The target is the ribosome-binding protein aMBF1, a putative translation factor from Salinibacter: MIRTETEYKNAQERLEQEKETLQRQREQLEEMDLSEEEVERALGPLISFRDQLREEIETYERMRRGDLSALHDLRSIGRWLIGARIAKGWSLSDLADALDVSVQQVSRDENNEYQGISTERAQHILDALGVRFRLEVEEPITEDENDSETVPA

The starting design is an 87-residue minibinder: SKLKKLVKWAADLLIEQAKSDSPFDFEAAKYVFFDMFNYLYPKLNPEQREYQDRAEIAFIDYVANKKYRKEIIKALKDFKDFVLSSN

Backbone model:
């Protein structure tokens, strides 16, 4: 995931390089006696990489604008916390100062996407960012019917 | 032959991508790689298919865990070399 302006600039440069690579590889394949279908199948991985990189760039741009996706899966809390920092316009140093830890600590935590973060530490980060959130169910929790062994999932 | 050229190009491309140490490229693109493998498979002879089978297993292992990077690179080189040496 793109986390910093430096990583963003590098990703933009990489995207231009991948566009150039894709064009060169298409030209090389077209010099072979291959059908259009064969060329497109061979280029599929490069096209997918370019599209994935473009999507990551666009995701960073949205987060920088303050457009965070809702958290639909608690396992994604780490990526969401990184997004909250980016949306606030804070650098790694800004968050490190607010948490009273080293920049290296924040960088390592974010590089691992806060995997295994405790609820207490996640709340501490939210407090430092000044972010408030509210958890709600999307649909009402309903009672099981009288025969739970046959209740559809 | 067309088959030899395509196998060489595909194997060389996948080897280069495996060296990039960018696991999300393979995870996000894995079905495109399977589509390419499925296109090649009926065009191969039975011996060449055994090499592609090994490369596909190694690809699955590498997508699941990057520690298998050397194994996928070797399997792709073996697949390429065998197909290119075939008559």
């Amino acid at each position: 995931m793109i986390r910093t302006e430096t990583e963003y600039k590098n990703a933009q440069e990489r995207l231009e390089q991948e566009k150039e690579t894709l064009q060169r590889q298409r030209e090389q394949l077209e010099e072979m006696d291959l059908s259009e279908e064969e060329v497109e199948r061979a280029l599929g991985p490069l096209i997918s990489f370019r599209d994935q990189l473009r999507e990551e760039i666009e995701t960073y741009e949205r987060m920088r604008r303050g457009d965070l996706s809702a958290l639909h899966d608690l396992r994604s809390i780490g990526r969401w916390l990184i997004g909250a920092r980016i949306a606030k316009g804070w650098s790694l140093s800004d968050l490190a100062d607010a948490l009273d830890v080293s920049v290296q600590q924040v960088s390592r935590d974010e590089n691992n996407e806060y995997q295994g973060i405790s609820t207490e530490r996640a709340q501490h980060i939210l407090d430092a960012l000044g972010v408030r959130f509210r958890l709600e169910v999307e649909e009402p929790i309903t009672e099981d019917e009288n025969d739970s062994e046959t209740v559809p999932a | 032959s067309k088959l030899k050229k395509l196998v060489k190009w595909a194997a060389d491309l996948l080897i280069e991508q495996a060296k990039s140490d960018s696991p999300f490229d393979f995870e996000a693109a894995k079905y495109v790689f399977f589509d390419m493998f499925n296109y090649l498979y009926p065009k191969l002879n039975p011996e060449q298919r055994e090499y592609q089978d090994r490369a596909e297993i190694a690809f699955i292992d590498y997508v699941a865990n990057k520690k298998y990077r050397k194994e996928i690179i070797k399997a792709l080189k073996d697949f390429k070399d065998f197909v290119l040496s075939s008559n």

The site on the target is mostly helical. It offers nonpolar surface at Leu29, Met32, Ala42, Pro45, Leu46, Phe49 and the loop residue Leu34, among polar groups that include Arg14, Glu18, Gln25, Glu38 and Arg41. All structures and binding outcomes here are computed, and none is measured. Substituted residues always belong to the binder, and the partners they touch to the target.

## Round 1: Lys80Arg

Lys80Arg exchanges one positive side chain for another in helix 4. The starting design cannot be placed reliably on the target, so the lysine's contacts are unknown. The predicted effect on binding is neutral, and the starting design remains the running best. The arginine finds no lasting partner.

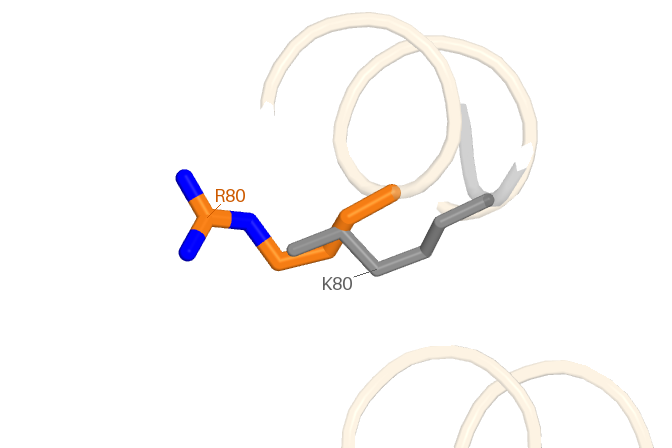
Lys80Arg, with the old side chain gray and the new one orange; target residues, blue in other close-ups, are too distant to draw. Dashes in these pictures mark polar contacts in a single prediction; only those that persist from model to model count as bonds in the text.

## Round 2: Positions 9, 28 and 41

Trp9Tyr/Ala28Lys/Tyr41Glu shrinks an aromatic residue in helix 1 and adds two charges to helix 2, again with no known prior contacts. It would seem that this leaves predicted affinity higher, and the variant becomes the running best. Tyr9 rests against target Gln25, Leu29 and Ala42, Lys28 grazes target Gln52, and Glu41 has no stable contact. This round alone cannot apportion the credit.

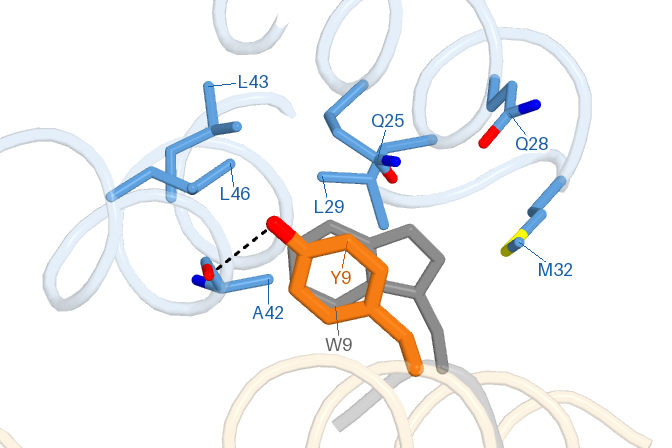
Trp9Tyr beside target Gln25, Leu29 and Ala42.

## Round 3: Positions 6, 22, 32 and 35

Leu6Val/Ser22Ala/Val32Phe/Asp35Ala alters, respectively, packing on target Leu34, a hydrogen bond to Arg14, packing on Gly44 and Pro45, and a salt bridge to Arg41. The variant is predicted to be strongly affinity-lowering and is discarded. No reliable complex emerges. Alanine can sustain neither polar interaction, and phenylalanine may crowd the target helix.

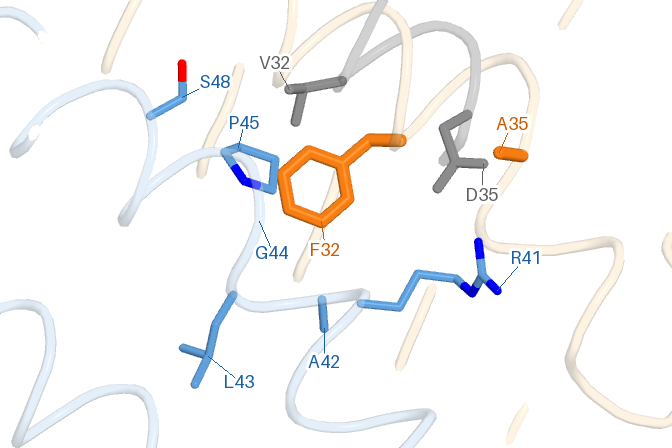
Val32Phe and Asp35Ala, overlaid on the earlier pose, near target Arg41, Gly44 and Pro45.

## Round 4: Positions 5, 6, 9 and 36

In Lys5Leu/Leu6Val/Tyr9Phe/Met36Arg, the outgoing lysine touches target Met32, the leucine Leu34, and the tyrosine Gln25, Leu29 and Ala42; the methionine has no steady partner. The binder ends up binding far worse in the prediction, with no dependable placement. Poorer helix 1 packing could be responsible, as could the new charge at position 36.

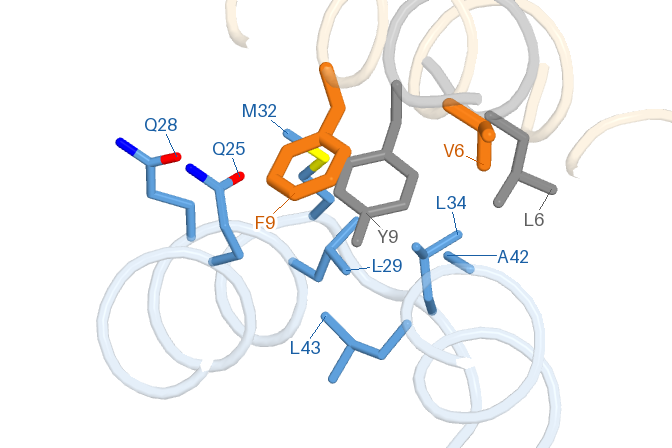
Tyr9Phe and Leu6Val with target Gln25, Leu29 and Leu34.

## Round 5: Positions 13, 22 and 24

Leu13Glu/Ser22Asn/Phe24Val replaces a leucine lying on target Pro45 and Leu46, the serine bonded to Arg14, and a ring against Ser48, Phe49 and Gln52. The variant is expected to bind much less tightly than the running best. Its position is unresolved, plausibly because burying a carboxylate is costly and valine covers less surface than phenylalanine.

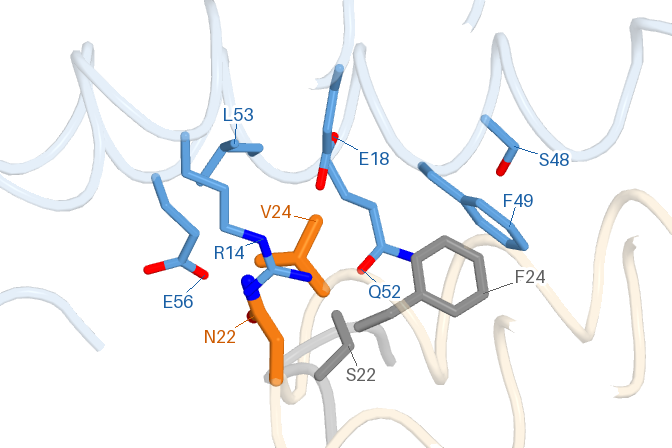
Phe24Val and Ser22Asn, overlaid on the earlier pose, near target Arg14, Phe49 and Gln52.

## Round 6: Positions 9, 24 and 39

Tyr9Asn/Phe24Ser/Tyr39Leu changes the rings beside target Leu29 and Phe49, along with a tyrosine that hydrogen-bonds to Glu38 and leans on Arg41. We would expect binding to be far weaker than the running best's. The variant has no convincing docked arrangement, and the loss of three broad packing surfaces is a likely cause.

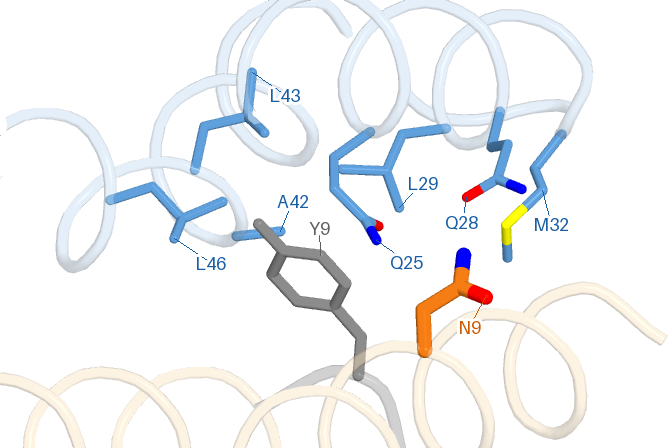
Tyr9Asn among target Gln25, Leu29 and Ala42.

## Round 7: Positions 2, 22 and 24

Lys2Tyr/Ser22Trp/Phe24Met replaces a lysine that touches target Leu34 and pairs with Glu38, together with the serine at Arg14 and the ring at Phe49. The computed effect on binding is strongly negative. New contacts cannot be assigned, but losing a salt bridge and putting a bulky indole in the binder's loop may both contribute.

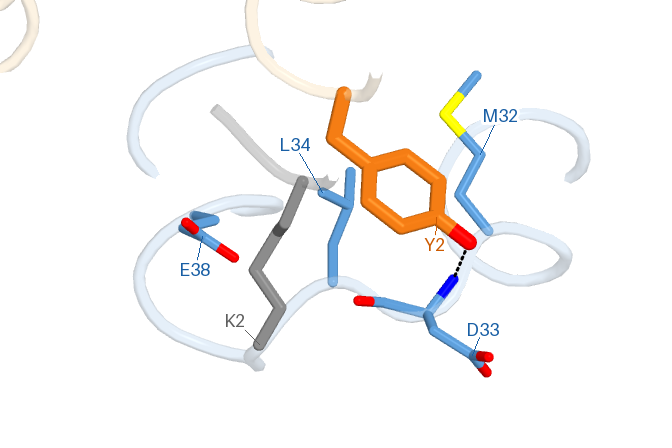
Lys2Tyr near target Leu34 and Glu38.

## Round 8: Positions 6, 23 and 24

Leu6Trp/Pro23Glu/Phe24Thr changes the leucine on target Leu34, a proline that brushes Arg14 and Gln52, and the ring on Phe49. This appears to leave modelled affinity lower, and the binding geometry becomes uncertain. Every Phe24 replacement so far has accompanied a loss, although none has been made alone.

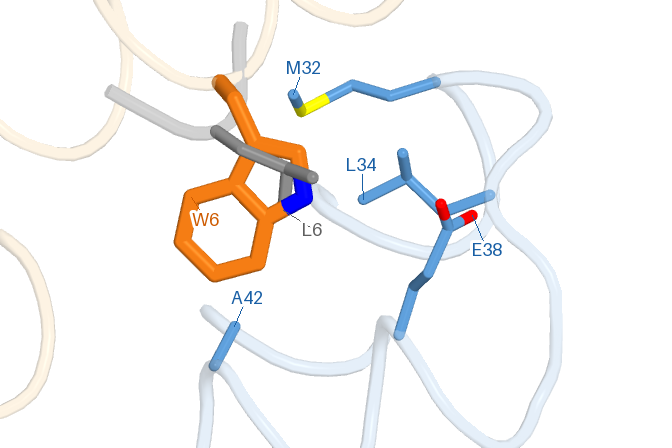
Leu6Trp with target Met32, Leu34 and Glu38.

## Round 9: Positions 9, 24, 25 and 39

Tyr9Trp/Phe24Thr/Asp25Ser/Tyr39Val alters the rings against target Leu29, Phe49 and Glu38, plus an aspartate joined to target Gln52 by a backbone hydrogen bond. The prediction marks the variant as sharply affinity-lowering, so the round 2 design stays. No trustworthy pose results, perhaps because small branched side chains cannot fill in for the rings at positions 24 and 39.

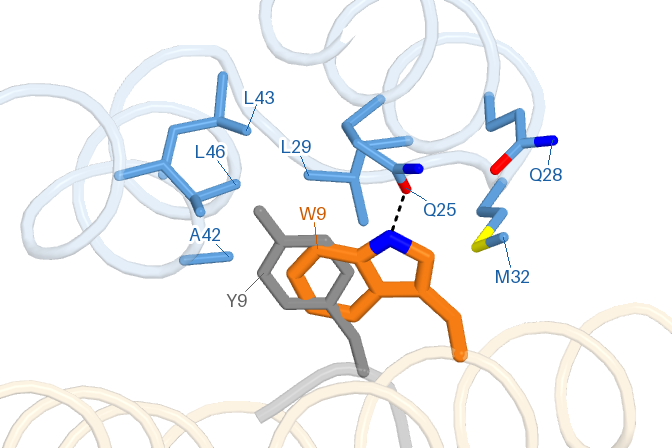
Tyr9Trp beside target Gln25, Leu29 and Met32.

## Round 10: Tyr9Trp

Tyr9Trp alone restores the starting residue where tyrosine meets target Gln25, Leu29 and Ala42. The binder ends up with far better predicted binding and becomes the running best. Trp9 retains those partners, reaches target Met32 and Leu46, and hydrogen-bonds to Gln25. The larger indole, with its NH donor, seems suited to a nonpolar patch with a polar rim.

The pose also shifts: binder Phe24 leaves target Phe49 for Asn10 and Arg14, and binder Asp25 loses its backbone bond. By inference, the gain in round 2 comes from Ala28Lys, Tyr41Glu or both, and the loss in round 9 from the substitutions accompanying tryptophan.

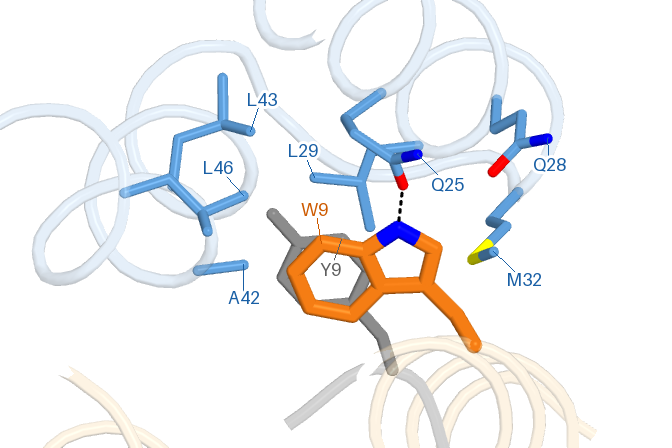
Tyr9Trp with target Gln25, Met32 and Leu46.

## Round 11: Trp9Phe

Trp9Phe puts a smaller ring, without a donor, on the patch spanning target Gln25, Leu29, Met32, Ala42 and Leu46. The variant is predicted to bind less tightly than the running best, and tryptophan is kept. Phe9 loses the hydrogen bond and the contacts with target Met32 and Leu46 as the pose shifts, which probably explains the decline in this background.

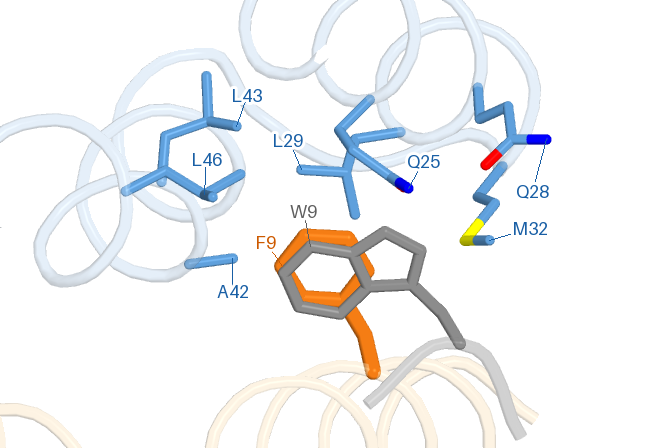
Trp9Phe among target Gln25, Leu29, Met32 and Leu46.

## Round 12: Lys70Asp

Lys70Asp reverses a helix 4 charge that has no persistent target contact. We would expect binding on par with the running best's, and the substitution is not retained. Asp70 likewise stays off the interface, while binder Leu13 loses touch with target Gln25 at no evident cost.

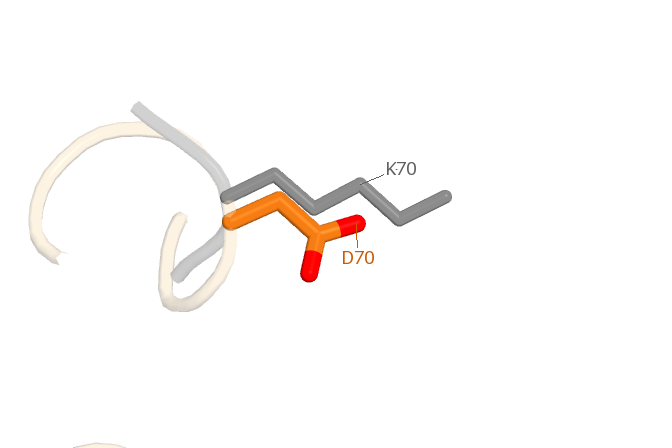
Lys70Asp, with no target residue near enough to draw.

## Round 13: Positions 22, 36, 52 and 64

Ser22Asp/Met36Tyr/Gln52His/Ala64Gly changes a serine now only skimming target Arg14, a methionine now on Pro45, and two helix 3 residues without steady contacts. The predicted effect on binding is positive, and all four are carried forward. Asp22 forms a salt bridge with target Arg14, and Tyr36 spreads across Arg41, Ala42 and Pro45. Binder Phe24 gains target Phe49 and Leu53, although some packing elsewhere lapses. The two interface substitutions are the likeliest contributors, but neither is isolated.

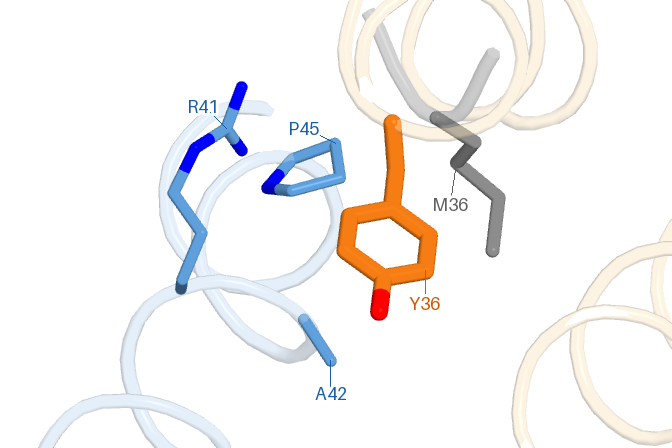
Met36Tyr beside target Arg41, Ala42 and Pro45.

## Round 14: Positions 9, 22, 27 and 35

Trp9Glu/Asp22Glu/Glu27Met/Asp35Thr alters the indole on the target's Leu29 patch, the aspartates paired with Arg14 and Arg41, and a glutamate glancing off Phe49. Predicted affinity would seem to be far lower, and the complex is no longer well defined. A charge on the nonpolar patch and the loss of the acid facing target Arg41 are plausible reasons.

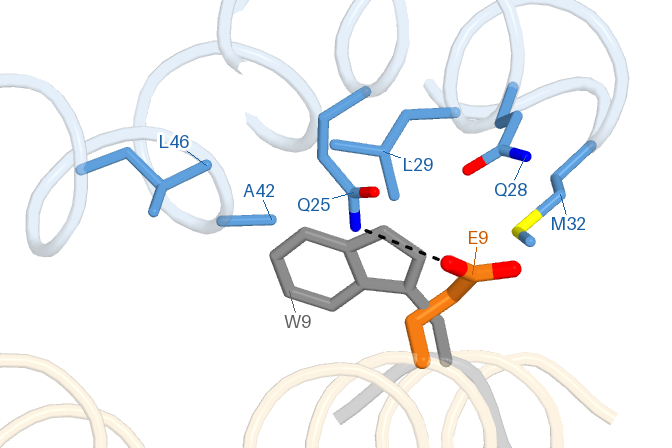
Trp9Glu among target Leu29, Met32 and Leu46.

## Round 15: Positions 9, 27 and 31

Trp9Phe/Glu27Gln/Tyr31Phe changes the same indole and glutamate, plus a tyrosine lying across target Pro45, Ser48, Phe49 and Gln52. The variant is modelled as affinity-preserving and is not adopted. Phe9 touches target Gln28, Leu29 and Met32, Gln27 settles on Phe49, and Phe31 keeps the tyrosine's partners. Binder Lys28 now hydrogen-bonds to target Gln25. These added contacts may offset the cost of Trp9Phe seen in round 11.

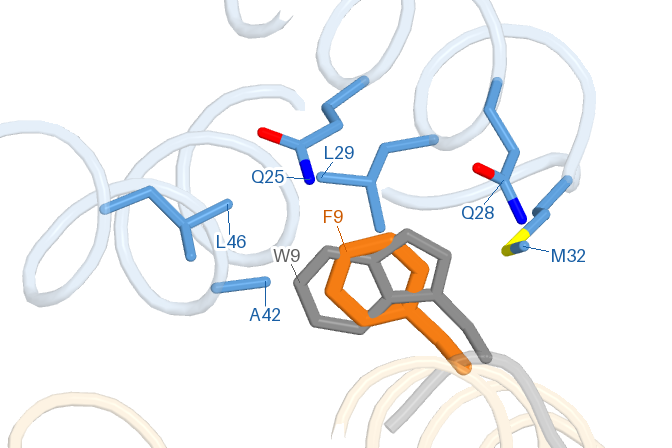
Trp9Phe with target Gln28, Leu29 and Met32.

## Round 16: Positions 2, 27, 32 and 36

Lys2Gly/Glu27Asp/Val32Leu/Tyr36Gln replaces the lysine paired with target Glu38, the glutamate near Phe49, a valine grazing Pro45 and Leu46, and the ring over Arg41, Ala42 and Pro45. The variant is expected to bind less tightly than the running best. Leu32 packs more fully and Gln36 hydrogen-bonds to the backbone of target Ala42, but Gly2 has no steady partner and binder Leu6 loses target Leu34. The lost salt bridge and packing probably outweigh the gains.

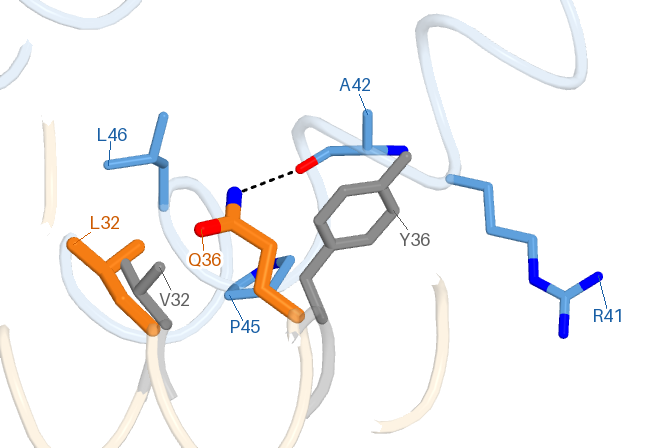
Tyr36Gln and Val32Leu near target Arg41, Ala42, Pro45 and Leu46.

## What the predictions favor

The best design overall comes from round 13, carries Ser22Asp/Ala28Lys/Met36Tyr/Tyr41Glu/Gln52His/Ala64Gly, and is predicted to bind far better than the start, through a confidently modelled interface: SKLKKLVKWAADLLIEQAKSDDPFDFEKAKYVFFDYFNYLEPKLNPEQREYHDRAEIAFIDYVGNKKYRKEIIKALKDFKDFVLSSN

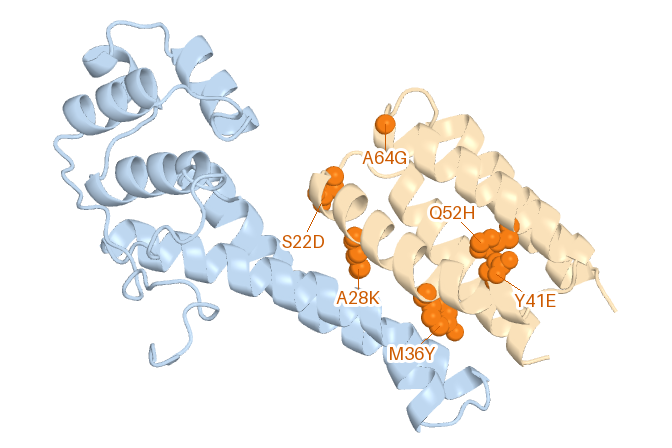
The final complex, with the target pale blue, the binder pale orange and side chains that differ from the start as orange spheres.

The predictions favor an aromatic face on binder helices 1 and 2. The firmest evidence is for tryptophan at position 9, which outperforms tyrosine and phenylalanine in single substitutions, covering the target's Leu29 patch while bonding to Gln25. Phe24 and Tyr31 meet target Phe49, Tyr36 and Tyr39 lie along Arg41, and leucines at positions 6 and 13 cover Leu34 and Leu46.

Around this face, the predictions favor complementary charges: binder Lys2 with target Glu38, Lys28 with Glu18, Asp22 and Asp25 with Arg14, and Asp35 with Arg41. Grouped substitutions argue, more tentatively, against acids at positions 9 and 13, nonaromatic residues at 24, 36 and 39, and removal of the charges at 2 and 35. The two substitutions in helix 4, away from the interface, bring no predicted benefit.